A phenylalanine flanked by valine and tyrosine side chains marked the binding site, a patch of strands bordered by loops. The target was a GntR family transcriptional regulator from Streptomycetaceae, possibly a single domain of it, and the binder was an antibody Fv. All structures and effects on binding were computed, and none was tested by experiment.

Target sequence: MIDPTSEVPRWRQAHAILVDRIRAGTYPPGSRVPSVVALSEELGISTPTAQKALRQLREDGLTYTVPGFGSYVADRSQA

Starting Fv: VH: QVQLVQSGAEVKKPGASVKVSCKASGYTFTDYNMNWVRQATGQGLEWMGWMIPNNGATGYAQKFQGRVTMTRNTSISTAYMELSSLRSEDTAVYYCARNGHIKGSISPALLDVWGQGTTVTVSS VL: QSVLTQPPSVSAAPGQKVTISCSGSSSNKGLHVVYWYQQLPGTAPKLLIYSSSYRASGIPDRFSGSKSGTSATLGITGLQTGDEADYYCGTLDISDGLYRVFGGGTKLTVL

Residues were numbered sequentially along each chain, not by an antibody scheme. Each step changed the template, meaning the best design so far, and was judged against it.

With heavy-chain N33S/I106N, the first step, the modeled complex seemed far more loosely bound. Heavy-chain Asn33 had only grazed target Phe69, while the backbone of heavy-chain Ile106 had hydrogen-bonded to target Tyr72. The variant could not be placed reliably, and neither change could be singled out. The template stayed.

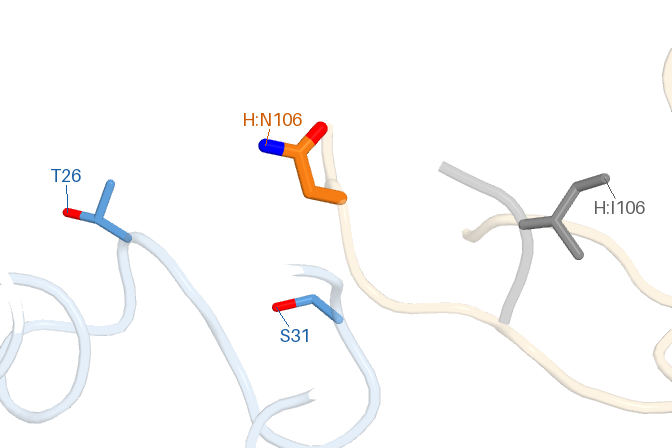
Heavy-chain I106N is overlaid on the earlier pose near target Thr26 and Ser31, with the old side chain gray, the new one orange and target residues blue. Only one of the repeated predictions is pictured each time, with dashes for its possible hydrogen bonds; the text follows the consensus of the predictions, so the two can differ.

In the heavy-chain K103V/S105E/S107R variant, predicted recognition of the target was far poorer. In CDR-H3, Lys103 had rested on target Pro28 and Ser105 on target Arg32, while Ser107 had hydrogen-bonded to the backbone of target Gly30. An arginine may have been too bulky there, but no dependable pose emerged to show it. The changes were dropped.

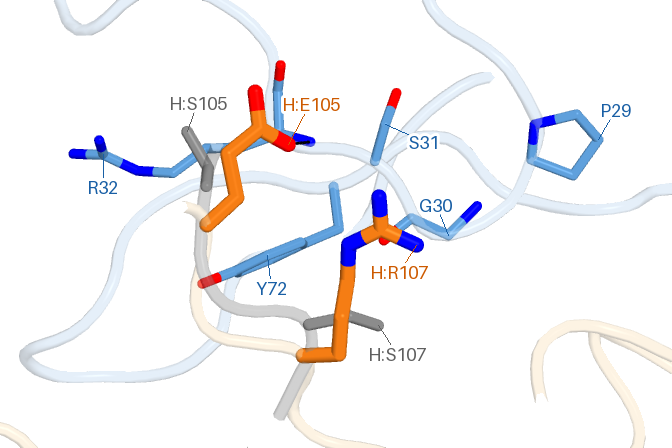
Heavy-chain S107R and S105E are shown with target Pro29, Gly30, Ser31, Arg32 and Tyr72.

For heavy-chain I102V/P108R with light-chain S53W, the prediction was that binding went sharply down. Heavy-chain Ile102 had lain against target Pro28, Gly30 and Ser31, and heavy-chain Pro108 against target Val66, Phe69 and Tyr72. Light-chain Ser53 had made no consistent contact. A charge on that hydrophobic patch was a plausible liability, though the placement of this discarded variant was uncertain.

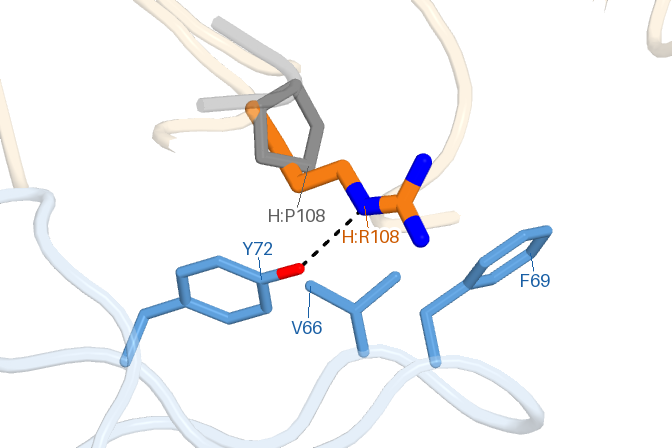
Heavy-chain P108R is shown with target Val66, Phe69 and Tyr72.

Engineering in heavy-chain I102G with light-chain D93E/L98M made the binder a much looser predicted partner. Glycine removed the side chain that had met the target's Pro28 to Ser31 loop. Light-chain Leu98 had touched target Val66 and Phe69, whereas light-chain Asp93 had no regular partner. Without a trustworthy pose the cause remained open, and the template was unchanged.

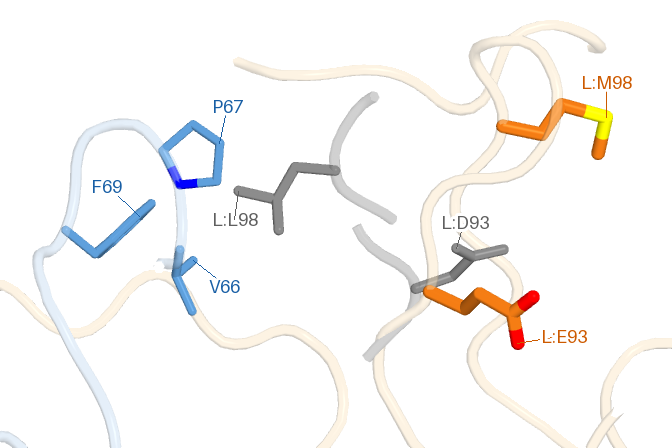
Light-chain L98M and D93E are overlaid on the earlier pose beside target Val66, Pro67 and Phe69.

The light-chain Y35Q change boosted predicted affinity. The tyrosine had only brushed target Gly30, and the glutamine made no lasting contact. Elsewhere, heavy-chain Trp50 settled on target Phe69, while heavy-chain Ser107 lost its hydrogen bond and light-chain Ser52 its packing against target Asp75. The benefit therefore appeared indirect. This variant became the template.

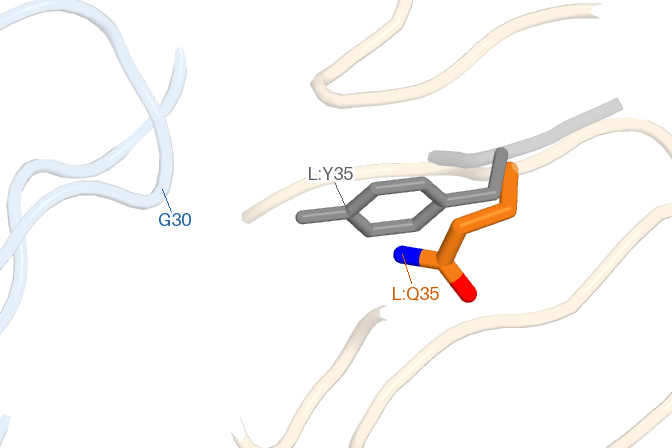
Light-chain Y35Q is shown with target Gly30.

With heavy-chain N33Q/I102L and light-chain V33Y, the modeled complex seemed more loosely bound. Heavy-chain Gln33 leaned on target Phe69, and the leucine kept the isoleucine's contacts. Light-chain Tyr33 reached beyond target Pro29 to Gly30, Val73, Ala74 and Asp75, adding hydrogen bonds. However, the pose shifted and heavy-chain Pro108 left target Phe69, which may have outweighed those gains. The changes were not kept.

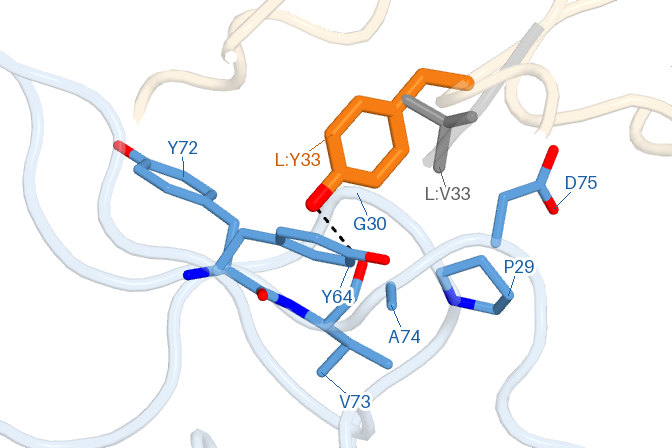
Light-chain V33Y is shown with target Pro29, Gly30, Tyr64 and Tyr72 through Asp75.

In the light-chain K29I variant, predicted recognition was better. The lysine had no stable contact, and the isoleucine merely skimmed target Asp75. Heavy-chain Asn33, Trp50 and Ile52 gained packing on target Phe69, Val66 and Gly68, respectively, while heavy-chain Ile102 left target Gly30 and light-chain Ser51 left target Pro29. The change may have reseated the Fv by altering CDR-L1, and it was carried forward.

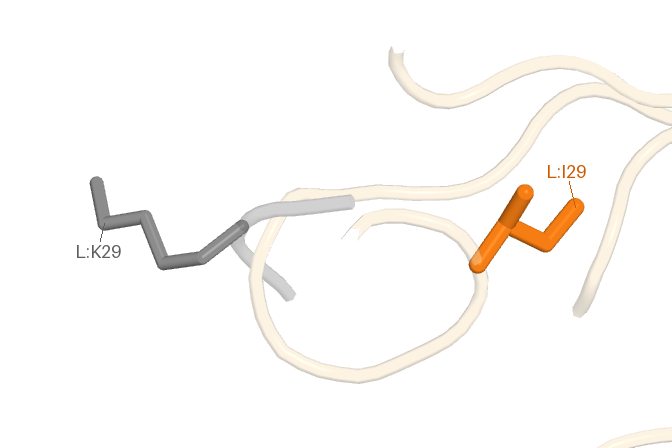
Light-chain K29I is shown with the old binder laid onto the new pose and no target residue near enough to draw.

For light-chain H32F/S52N, the computed call was that binding went up. Light-chain Phe32 lay against target Tyr64 as the histidine had, and light-chain Asn52 preserved the serine's hydrogen bond to target Asp75. A backbone hydrogen bond also formed between light-chain Gly30 and target Ser77. A less polar ring may have suited the tyrosine, but the two changes were not separated. Both entered the template.

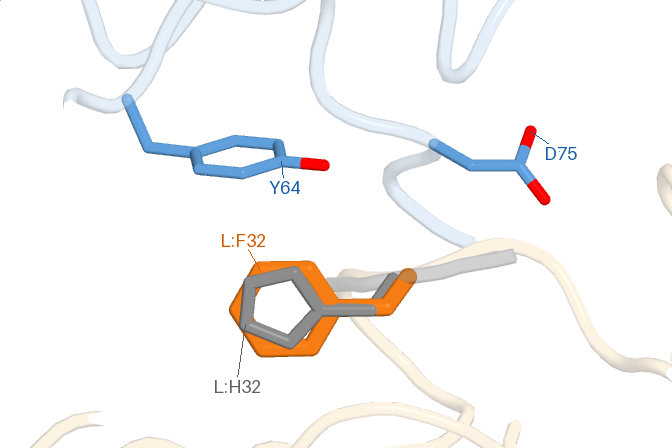
Light-chain H32F is shown with target Tyr64 and Asp75.

Introducing light-chain L98M left the binder an essentially unchanged partner in the prediction. Methionine retained the leucine's contact with target Val66 and also reached Tyr64, so either hydrophobic side chain seemed to serve. This suggested that the fourth step had suffered from its other changes, although the template then was different. Leucine was retained.

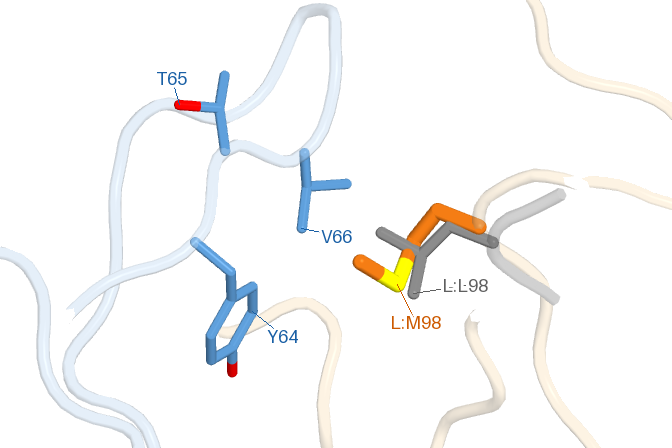
Light-chain L98M is shown with target Tyr64, Thr65 and Val66.

The heavy-chain I102P change severely compromised predicted affinity. The contact with target Ser31 disappeared, and heavy-chain Ile52, Lys103 and Ser105 came away from target Phe69, Pro28 and Arg32, respectively. Proline restricts the backbone and lacks an amide hydrogen, so a distorted CDR-H3 was a reasonable inference. The template kept its isoleucine.

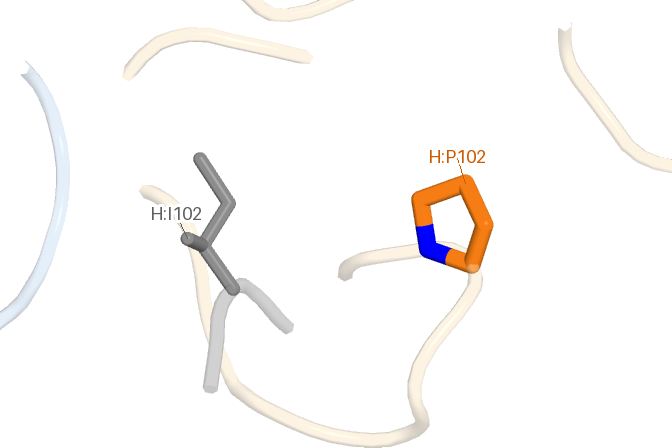
Heavy-chain I102P is shown with the old binder laid onto the new pose and no target residue within drawing range.

With heavy-chain N33A and light-chain Q35Y/L92F, the modeled complex seemed more tightly bound. Light-chain Leu92 had scarcely reached target Tyr64, whereas phenylalanine covered both Tyr64 and Val66. Heavy-chain Ala33 still met target Phe69, and the restored light-chain Tyr35 made no persistent contact. Heavy-chain Trp50 traded target Val66 for Gly68, and heavy-chain Asn99 left target Phe69. Fuller aromatic packing was a possible explanation, though no variant isolated it. All three changes were adopted.

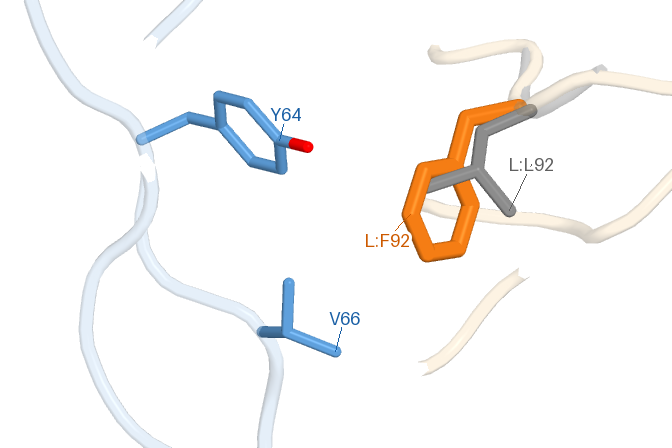
Light-chain L92F is shown with target Tyr64 and Val66.

In the heavy-chain I52T variant, predicted recognition was about the same. The smaller threonine gave up target Gly68 but stayed against Phe69, suggesting that the glycine contact contributed little. The template was left as it stood.

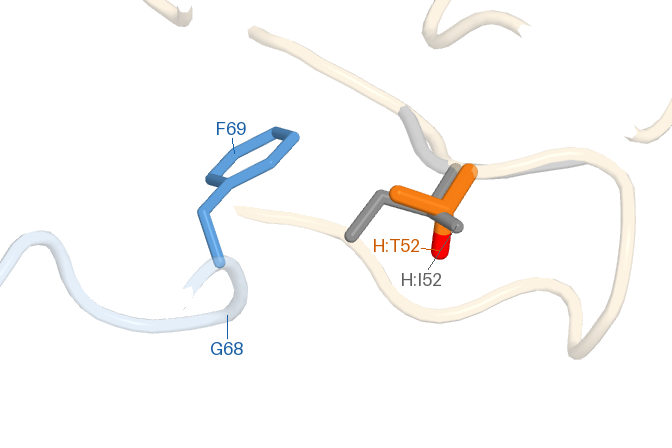
Heavy-chain I52T is shown with target Gly68 and Phe69.

For light-chain L31F, the model put binding down. Phenylalanine kept the leucine's backbone hydrogen bond to target Asp75 and its contact with Arg76, and it added target Gly61, Tyr64 and Ala74. These contacts did not explain the decline. The leucine stayed.

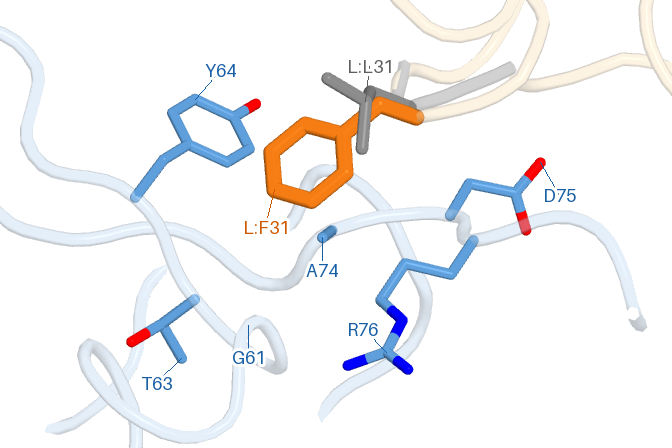
Light-chain L31F is shown with target Gly61, Thr63, Tyr64, Ala74, Asp75 and Arg76.

Building in heavy-chain S105E with light-chain F32A gave the target a looser predicted partner. The glutamate added a salt bridge to target Arg32, but the alanine hardly reached target Tyr64, where the ring had rested. Light-chain Leu31 and Tyr99 picked up target Tyr64 and Pro67, while light-chain contacts with target Val66, Arg76 and Ser77 were lost. Removing the ring may have cost more than the charge pair returned. Neither change was kept.

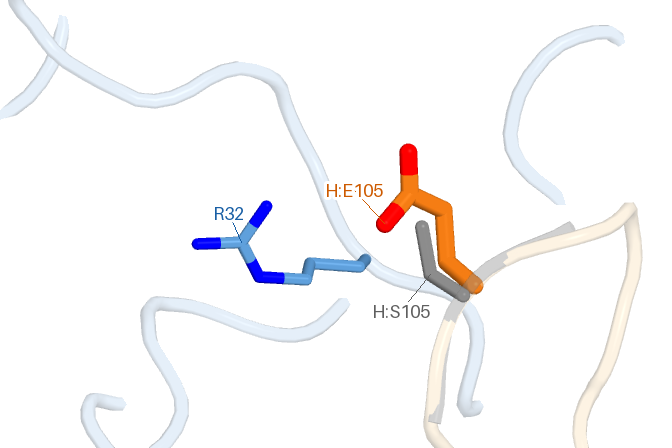
Heavy-chain S105E is shown with target Arg32.

The light-chain F32I/L98R changes greatly compromised computed affinity. Light-chain Ile32 still met target Tyr64, but light-chain Arg98 lay on target Pro67 instead of Val66. New contacts from light-chain Leu31 and Ile94 did not compensate. A charge beside the hydrophobic patch, the missing ring, or both could have been responsible. The template stood.

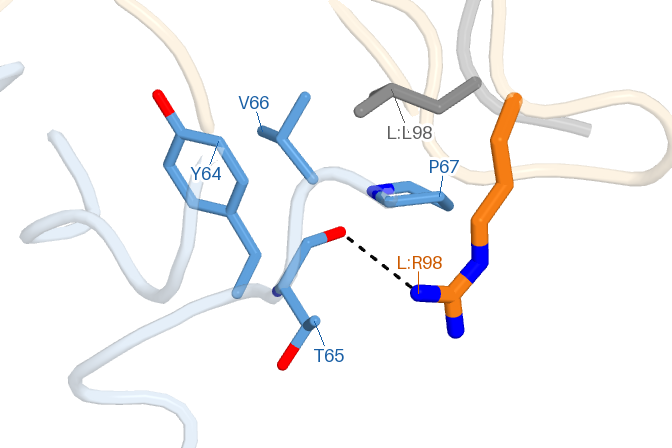
Light-chain L98R is shown with target Tyr64, Thr65, Val66 and Pro67.

With heavy-chain I106M/P108I, the predicted complex seemed far more loosely bound. Heavy-chain Ile108 kept the proline's partners, but heavy-chain Met106 turned to target Pro28 and Ser31, losing both the packing on target Phe69 and the backbone hydrogen bond to target Tyr72. Neighboring contacts also rearranged, suggesting that CDR-H3 had changed shape. The variant was set aside.

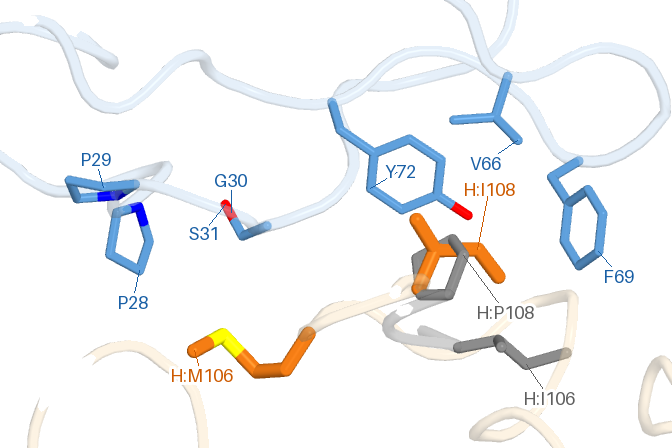
Heavy-chain P108I and I106M are shown with target Pro28 through Ser31, Val66, Phe69 and Tyr72.

In the heavy-chain K103R/S105G/I106P variant, modeled recognition was much poorer. Heavy-chain Arg103 lost the lysine's contact with target Pro28 and approached the like charge of target Arg32, which heavy-chain Gly105 no longer touched. Heavy-chain Pro106 lost the links to target Phe69 and Tyr72. Repulsion and an altered backbone were both plausible causes, and the changes were rejected.

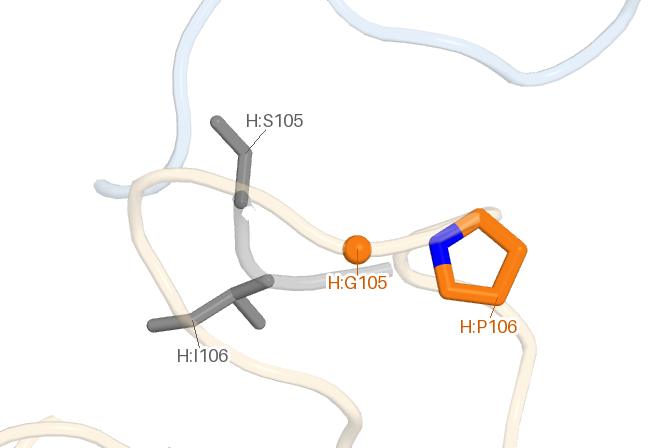
Heavy-chain I106P and S105G are shown with the old binder laid onto the new pose and no target residue close enough to draw.

The best design was thus the template from the eleventh step, predicted to bind far better than the start and modeled with a confident interface. It carried heavy-chain N33A and light-chain K29I/H32F/S52N/L92F, with light-chain position 35 back at tyrosine.

Final Fv: VH: QVQLVQSGAEVKKPGASVKVSCKASGYTFTDYAMNWVRQATGQGLEWMGWMIPNNGATGYAQKFQGRVTMTRNTSISTAYMELSSLRSEDTAVYYCARNGHIKGSISPALLDVWGQGTTVTVSS VL: QSVLTQPPSVSAAPGQKVTISCSGSSSNIGLFVVYWYQQLPGTAPKLLIYSNSYRASGIPDRFSGSKSGTSATLGITGLQTGDEADYYCGTFDISDGLYRVFGGGTKLTVL

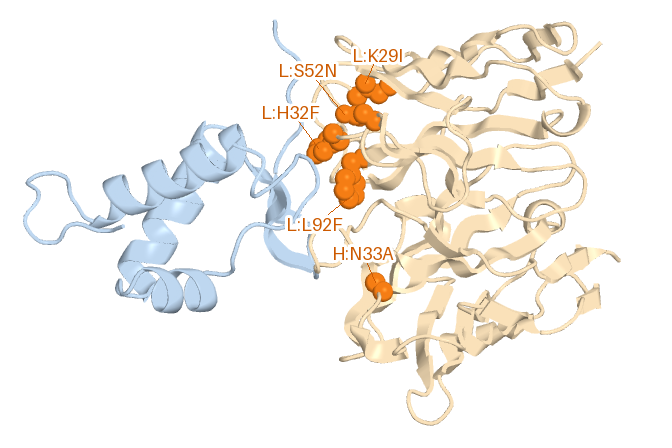
The final complex is shown with the target pale blue, the binder pale orange and the side chains that differ from the start as orange spheres.

The predictions favored a binder that covered target Tyr64, Val66, Phe69 and Tyr72 with nonpolar side chains. On the light chain, this meant aromatic rings at positions 32 and 92 and leucine or methionine at 98, supported indirectly by isoleucine at 29. On the heavy chain, Ala33, Trp50 and isoleucine or threonine at 52 surrounded target Phe69. CDR-H3 fared best with Ile102, Ile106 and Pro108 intact, its backbone bonded to target Tyr72, and its Lys103 and Ser105 against target Pro28 and Arg32. At the polar edge, light-chain Asn52, Lys67 and the CDR-L1 backbone held target Asp75 and Ser77.

The predictions disfavored proline at heavy-chain 102 and phenylalanine at light-chain 31. On the weaker evidence of combined changes, they also argued against arginine beside the hydrophobic patch, new glycines or prolines in CDR-H3, and loss of the ring at light-chain 32. Extra contacts alone were a poor guide, and the favored designs fitted the nonpolar patch while leaving the CDR-H3 sequence alone.